User: The target is a bacterial DUF1491 family protein.
Target sequence: MDDRLPAHVWIEAEISKCQAKGLSVYYINKGSLTGGTLLLKINGLGNGFRILTQIRDLDGNLSWMDALGEGDLEEREIDRYISRSIERDPDIWAIEIEDKTLKNPFEENKGDEYE
Starting nanobody: EVQLLESGGGLVQAGDSLRLSCAASGRTYYVAATGWFRQAPGKEREFVAAIIRASDITYYADSVKGRFTISRDNAKNTVYLQMNSLKPEDTAIYYCAAMDTVNPDFIRRPDTYDYWGQGTQVTVSS

Backbone model:
């Protein structure tokens, strides 16, 4: 990702790439226009759920981790996590992506934009 | 629905090491991050260290960096705080705390943690 882009711009670019692949993507919360971390709810359409949170590594590059750890989670647990996260920090972005594979399409979209 | 139990506190001399444990029970999958806080008499509770349950990402207060190491054993639902080169100013009640959402901007704030242990006393004599 180009870390010079405001959050709303790079998020829209990633959403557009997902939509071009035929994935349904929905905003749960729109956060800070310039910043804020991103939560991804992956809805496996019967194959389970994931909740991913954005982190930065030591070099400042964005990466992803499962916010609640391994295993399939029930949707109510994911929705509770998202609601609690927004309550604590309304500047976060939260998006739902429907993908039967449960993969993170924001990782799958990468070219390595930082190189 | 998450219970946290600290252990491993005690009386030691300056320069000694001590290892604290925080065992979680109940609905442990609610624990997204675990932190250690400490409170000396007459002072506010201050951040010591934190670890994300799903990863190896760790956070430390500047006052303990290089001396303290936080780690986890997910099979035992236990987080450890290895405290080396202890100083008298490390004397405090040490609390384990857990938060049910990961928020890196707020990981150091005690008011964002949902579950708290009873505390374990660490006393470092000169």
């Amino acid at each position: 990702m180009d870390d010079r882009l405001p959050a709303h711009v790079w998020i829209e670019a990633e959403i557009s790439k997902c939509q071009a692949k035929g994935l349904s993507v929905y905003y749960i919360n729109k956060g800070s226009l310039t910043g804020g971390t991103l939560l991804l709810k992956i809805n496996g359409l019967g194959n389970g759920f994931r909740i991913l949170t954005q982190i930065r590594d030591l070099d400042g590059n964005l990466s992803w981790m499962d916010a609640l750890g391994e295993g399939d989670l029930e949707e109510r647990e994911i929705d509770r996590y998202i609601s609690r996260s927004i309550e604590r920090d309304p500047d976060i972005w939260a998006i739902e992506i429907e993908d039967k594979t449960l993969k993170n399409p924001f990782e799958e979209n990468k070219g390595d934009e930082y190189e | 629905e998450v219970q946290l139990l600290e252990s491993g506190g005690g009386l030691v001399q300056a320069g000694d090491s001590l290892r604290l444990s925080c065992a979680a029970s109940g609905r442990t999958y609610y624990v997204a991050a675990t932190g250690w806080f400490r409170q000396a008499p007459g002072k506010e509770r201050e951040f010591v260290a934190a670890i994300i349950r799903a990863s190896d990402i760790t956070y430390y207060a500047d006052s303990v960096k290089g001396r303290f190491t936080i780690s986890r054993d997910n099979a035992k639902n236990t987080v450890y705080l290895q405290m080396n080169s202890l100083k008298p100013e490390d004397t405090a009640i040490y609390y384990c705390a857990a938060m049910d959402t990961v928020n890196p901007d707020f990981i150091r704030r005690p008011d964002t943690y949902d579950y708290w242990g009873q505390g374990t006393q660490v006393t470092v004599s000169s």
Everything said here about structure or outcome is a model's prediction; none of it has been measured in an experiment.
Counting residues straight along each chain, the first design is Y29F + F106Y, with one edit in CDR1 and one in CDR3. Does it change anything?

Reply: It is predicted to make no real difference, so the starting nanobody stays the baseline. That baseline has no pose reliable enough to read contacts from, and neither does this design. Y29F removes a hydroxyl and F106Y adds one. Both positions stay large and aromatic, which may be why so little changes.

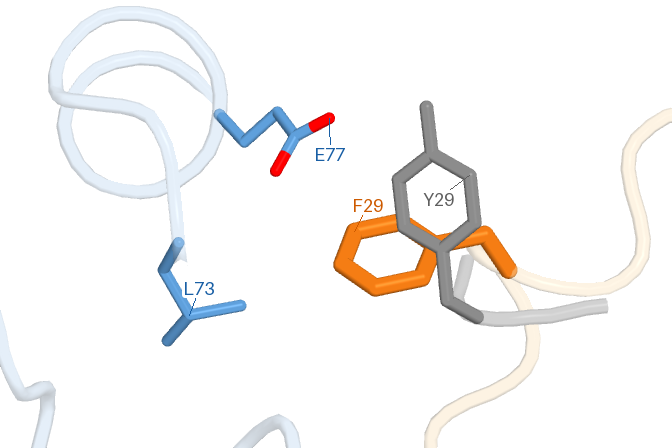
Y29F near target residues L73 and E77, with the old side chain gray, the new one orange and the target blue. The close-ups each come from a single predicted structure, whose polar contacts are dashed; a bond that most other predictions lack is treated as absent in the text.

User: What about T101S, in the middle of CDR3?

Reply: This edit is expected to hurt, and the baseline is kept. Serine keeps threonine's hydroxyl but loses its methyl group. The likely cost is a little greasy surface, though without a dependable pose that is only an inference.

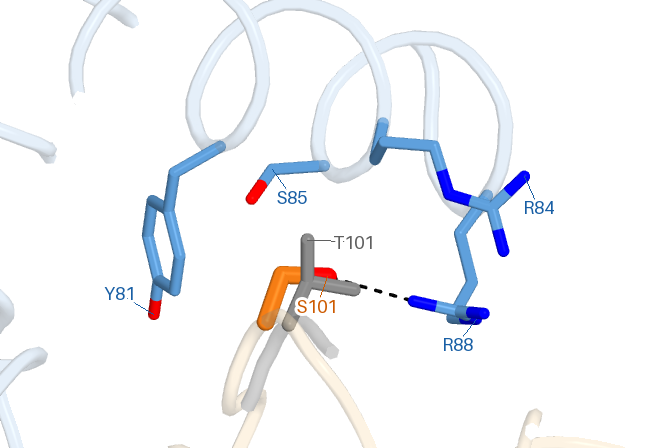
T101S beside target residues Y81, R84, S85 and R88.

User: Next door, D100R swaps a negative side chain for a positive one. How does that fare?

Reply: It comes out behind in the prediction, so D100 stays. The target has several arginines of its own, including R80, R84 and R88 on one helix. If residue 100 faces them, a positive side chain would be repelled where a negative one would be attracted. No trustworthy pose confirms that it does.

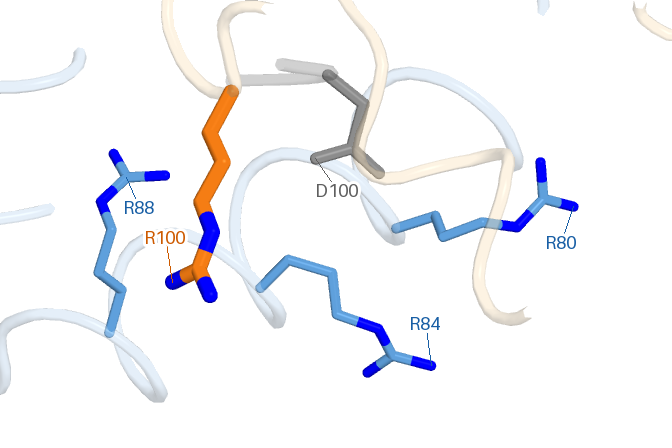
D100R with target arginines R80, R84 and R88.

User: Take Y29G + D100S + V102L, then: one edit in CDR1 and two in CDR3.

Reply: Predicted affinity decreases, and none of the three is carried forward. Y29G removes an aromatic ring, D100S removes a negative charge, and V102L only enlarges a greasy side chain. The first two look like the likelier losses, but the edits came together and the pose is again too uncertain to separate them.

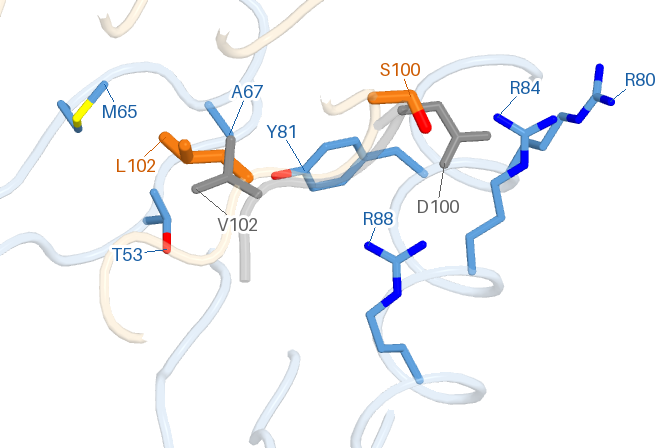
D100S and V102L near target residues T53, M65, A67, R80, Y81, R84 and R88.

User: And F106Y by itself?

Reply: The prediction barely moves, and the baseline remains F106. The added hydroxyl seems to bring neither gain nor harm, perhaps because the aromatic ring is retained. There are still no dependable contacts to check that against.

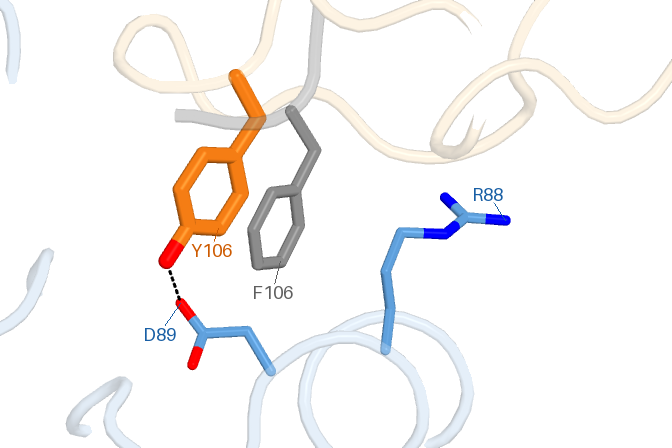
F106Y beside target residues R88 and D89.

User: Consider Y29R + I52N + S55T, which edits CDR1 once and CDR2 twice.

Reply: This design is predicted to destabilize the complex, so the baseline is unchanged. Y29R trades an aromatic ring for a positive charge, I52N makes a greasy position polar, and S55T is a mild change. Losing the greasy I52 is a plausible cost, but nothing here isolates it, and there is no reliable pose before or after.

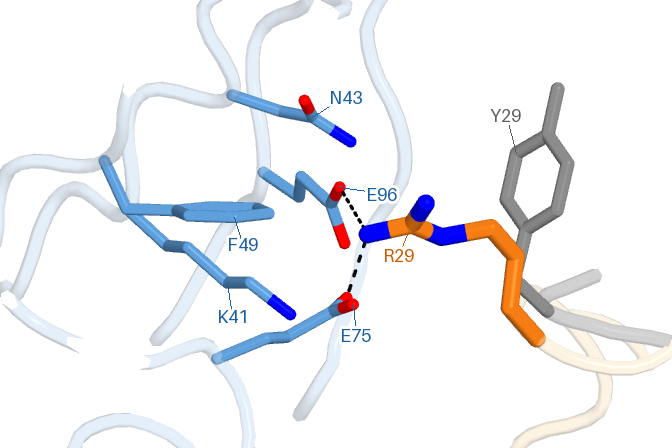
Y29R near target residues K41, N43, F49, E75 and E96, with the old binder laid onto the new pose.

User: How about three CDR3 edits at once, D100G + D105I + F106S?

Reply: It ranks behind the baseline, which stays in place. The design gives up two negative charges and an aromatic ring. Any of these could matter, and with no dependable pose the blame can't be assigned.

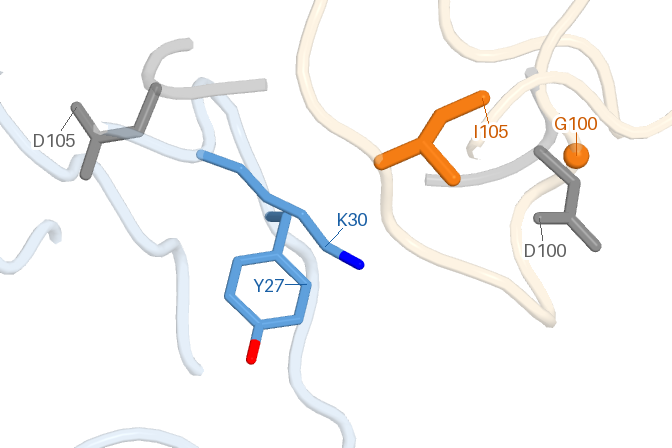
D100G and D105I near target residues Y27 and K30, with the old binder laid onto the new pose.

User: D100E + T112G keeps the negative charge at 100 on a longer side chain, and trims residue 112, late in CDR3, to glycine.

Reply: This one is expected to help, and both edits join the baseline. The model now settles on a readable pose, in which E100 forms salt bridges with the target's R80 and R84. Glutamate's extra length may help it reach them. G112 has no steady contact with the target, but since the edits came together, its share of the gain is unknown.

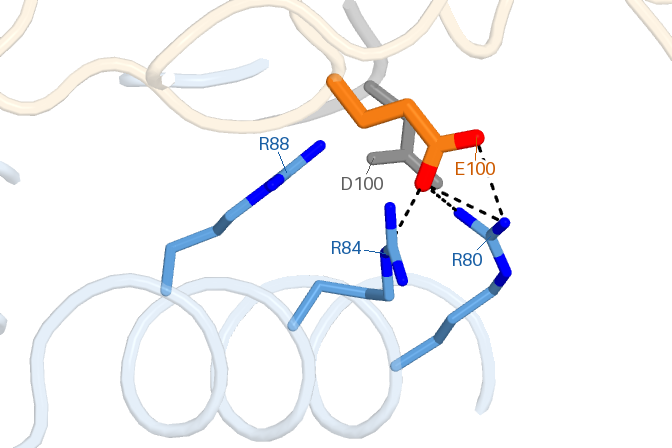
D100E facing target arginines R80, R84 and R88.

User: With those two in place, what does T101V do?

Reply: Predicted affinity increases, and V101 is carried forward. T101 already sits against the target's Y81, R84 and S85; V101 keeps all three and adds R88. Valine is about threonine's size but has no hydroxyl, so it probably suits the greasy parts of these side chains better. Elsewhere, the binder's I57 picks up a contact with M65.

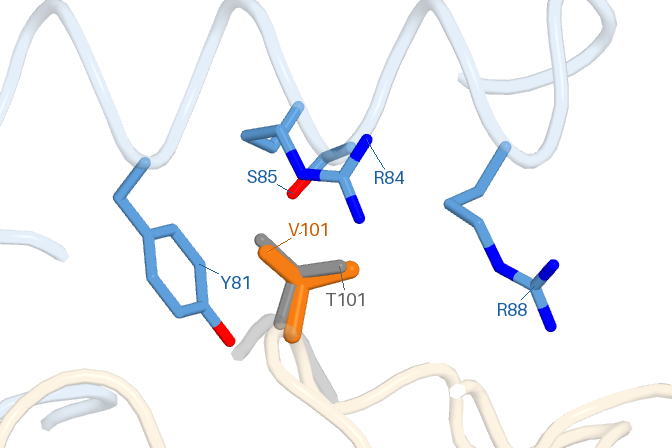
T101V against target residues Y81, R84, S85 and R88.

User: P104V is also in CDR3. Does valine work there too?

Reply: It falls far behind in the prediction, so P104 stays. In the baseline, P104 rests against the target's T37 and I55. With V104 the model loses its confident pose, and those contacts can no longer be read. Valine is greasy as well, so the contacts don't explain such a large drop.

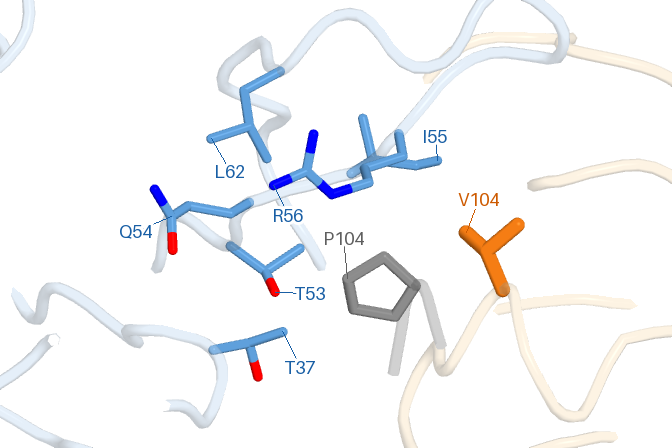
P104V near target residues T37, T53, Q54, I55, R56 and L62.

User: Then S55K + Y59E + D105L, two edits in CDR2 and one in CDR3?

Reply: This design is expected to hurt badly, and the baseline holds. S55 sits against the target's M65, while Y59 only grazes I55 and R56, and D105 only grazes T37. The confident pose disappears with the three edits. Placing lysine's charge against greasy M65 is one plausible problem, though the trio can't be untangled.

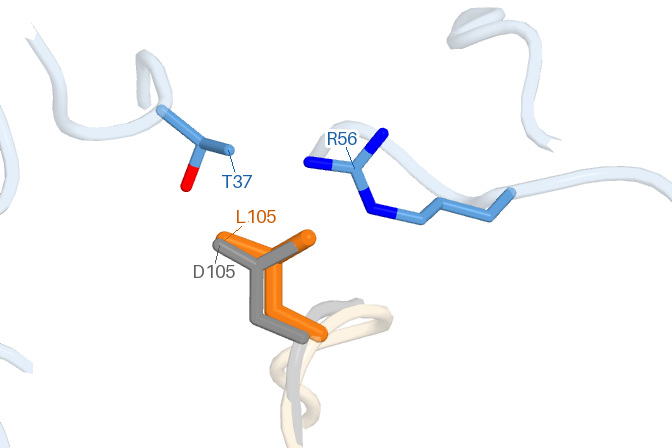
D105L near target residues T37 and R56, with the variant laid onto the earlier design's pose.

User: What about A54V + P104I + D105N, with one edit in CDR2 and two in CDR3?

Reply: It comes out far ahead in the prediction, and all three edits enter the baseline. A54 touches only the target's L68; the larger V54 covers M65, L68 and G69, a good match for a greasy side chain. I104 keeps P104's contact with I55 and exchanges T37 for R56. N105, like D105, makes only slight contact. Further off, Y29 gains a hydrogen bond to E77, and Y59 gains one to the backbone of R56 while also lying against that residue. I57 gives up M65. Which edit contributes most isn't known.

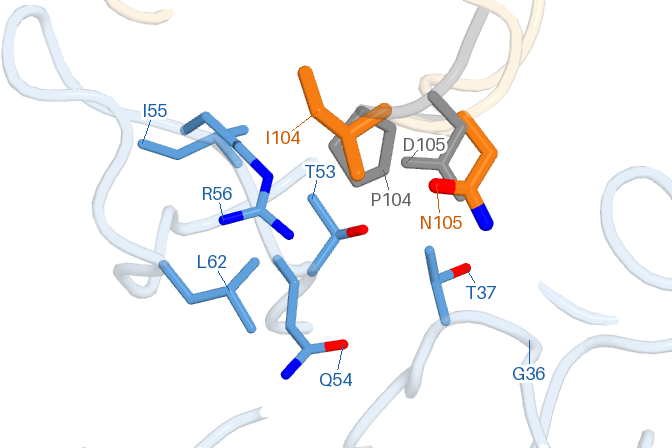
P104I and D105N near target residues G36, T37, T53, Q54, I55, R56 and L62.

User: From that baseline, S55T + D56G changes two neighbours in CDR2.

Reply: The complex is predicted to be less stable, so neither edit is kept. T55 still sits against M65, as S55 does, and residue 56 has no steady target contact before or after. The losses are in other binder residues: Y29 drops its hydrogen bond to E77, V54 leaves M65, and Y59 no longer lies against R56. The edited residues' own contacts don't show why.

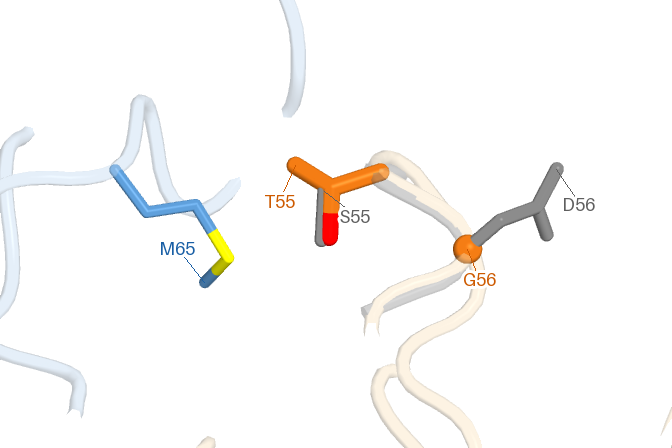
S55T against target residue M65.

User: Pair S55T with M99T instead, at the start of CDR3?

Reply: The prediction calls it about even, and the baseline is retained. T55 again keeps M65, and T99 gains a hydrogen bond to R88 that M99 lacks, as a polar side chain can. E100, I104 and F106 also pick up contacts with R84, T37 and R88 respectively. Against that, V54 loses M65, while Y59 and I104 stop packing against R56. Gains and losses may simply offset each other.

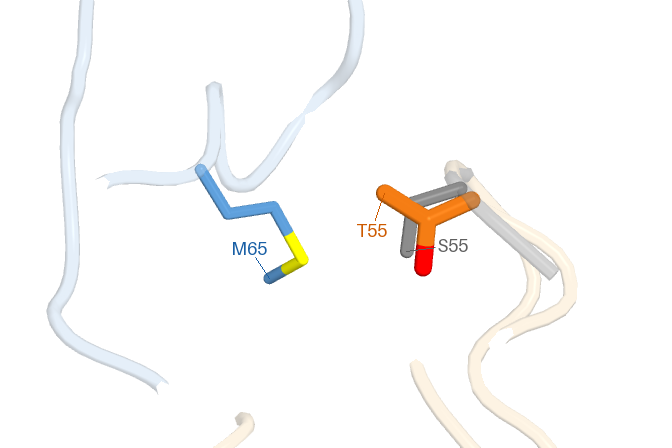
S55T, from the design that also carries M99T, against target residue M65.

User: And S55T with Y29S in CDR1?

Reply: It is expected to hurt, so Y29 and S55 both stay. T55 holds on to M65 once more, but S29 has no steady contact where Y29 hydrogen-bonds to E77. Serine also has a hydroxyl, so its much smaller size is the likely reason the contact is lost. Y59's packing against R56 goes as well.

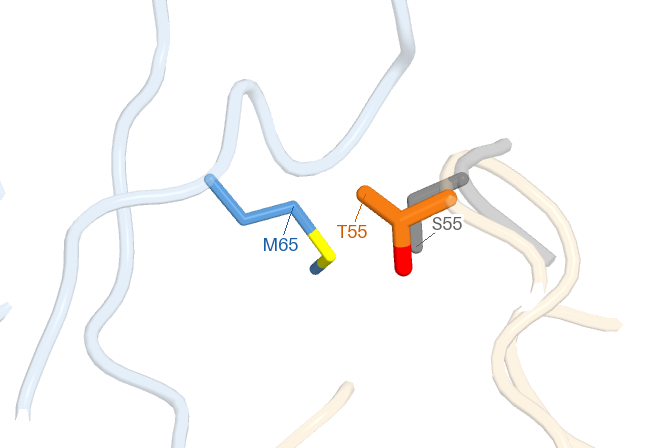
S55T, from the design that also carries Y29S, against target residue M65.

User: Now Y30L + V54T + T58G, one edit in CDR1 and two in CDR2.

Reply: Predicted affinity decreases sharply, and the baseline is unchanged. Y30 packs against the target's R80, which L30 only grazes. T54 gains a hydrogen bond to the backbone of D66 and keeps L68 and G69, but loses M65. G58 gives up T58's slight contact with the target's L58. Y29, S55 and I57 lose contacts with E77, M65 and I55. A more polar residue 54 and a missing aromatic ring at 30 could both contribute, but they aren't tested apart.

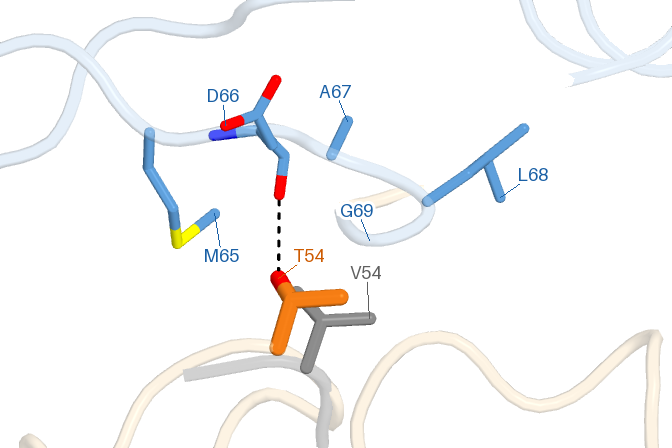
V54T near target residues M65, D66, A67, L68 and G69.

User: Last, Y29G + Y59S + I104S, one edit in each CDR.

Reply: This design drops far below the baseline in the prediction, so nothing is carried forward. G29 loses the hydrogen bond to E77. S59 loses both the bond to the backbone of R56 and the packing against that residue. S104 only skims I55 and R56, where I104 packs firmly. All three replacements are small, so lost contact surface is the probable cause, shared in unknown proportions.

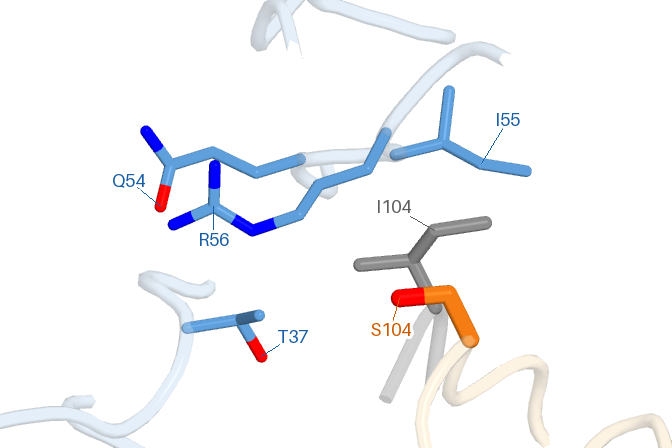
I104S near target residues T37, Q54, I55 and R56.

User: So which design finishes best, and what does this target want from a binder?

Reply: The best is the baseline with D100E, T112G, T101V, A54V, P104I and D105N. It is predicted to be far better than the start, with a moderately confident interface.
Final nanobody: EVQLLESGGGLVQAGDSLRLSCAASGRTYYVAATGWFRQAPGKEREFVAAIIRVSDITYYADSVKGRFTISRDNAKNTVYLQMNSLKPEDTAIYYCAAMEVVNINFIRRPDGYDYWGQGTQVTVSS

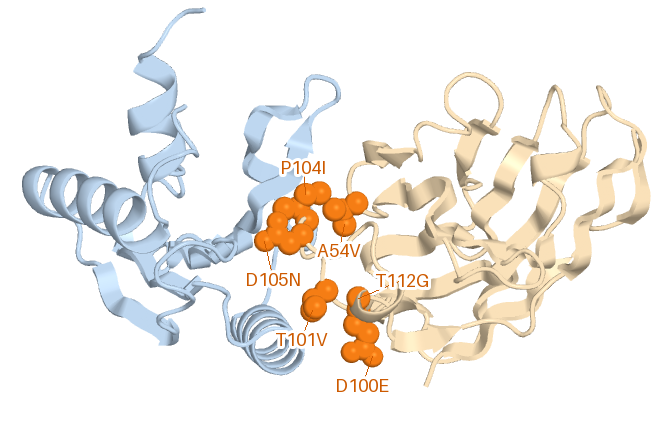
The whole final complex, with the target pale blue, the binder pale orange and the side chains that differ from the start shown as orange spheres.

The predictions favor a negative side chain at 100, facing the target's arginine-rich helix. In the final model E100 pairs with R84, and D114 pairs with R84 and R88. Arginine at 100 does worse on its own; serine and glycine do worse only in company with other edits. Beside it, 101 favors a compact, greasy side chain: valine beats threonine, and serine trails it.

Position 54 appears to want a greasy side chain large enough to cover M65, L68 and G69. Valine arrives in a winning trio and threonine in a losing one, so neither is proven alone. At 104, isoleucine is favored against I55 and R56, again as part of a group. Valine fails there by itself, so greasiness alone is no guarantee.

Tyrosines at 29, 30 and 59 are worth keeping for their contacts with E77, R80 and R56, though they were never tested singly in the final pose. S55 already suits M65, and threonine there brings no predicted gain in any pairing. What to avoid, on these predictions, is a positive charge at 100, and small or polar replacements where greasy or aromatic side chains meet the target.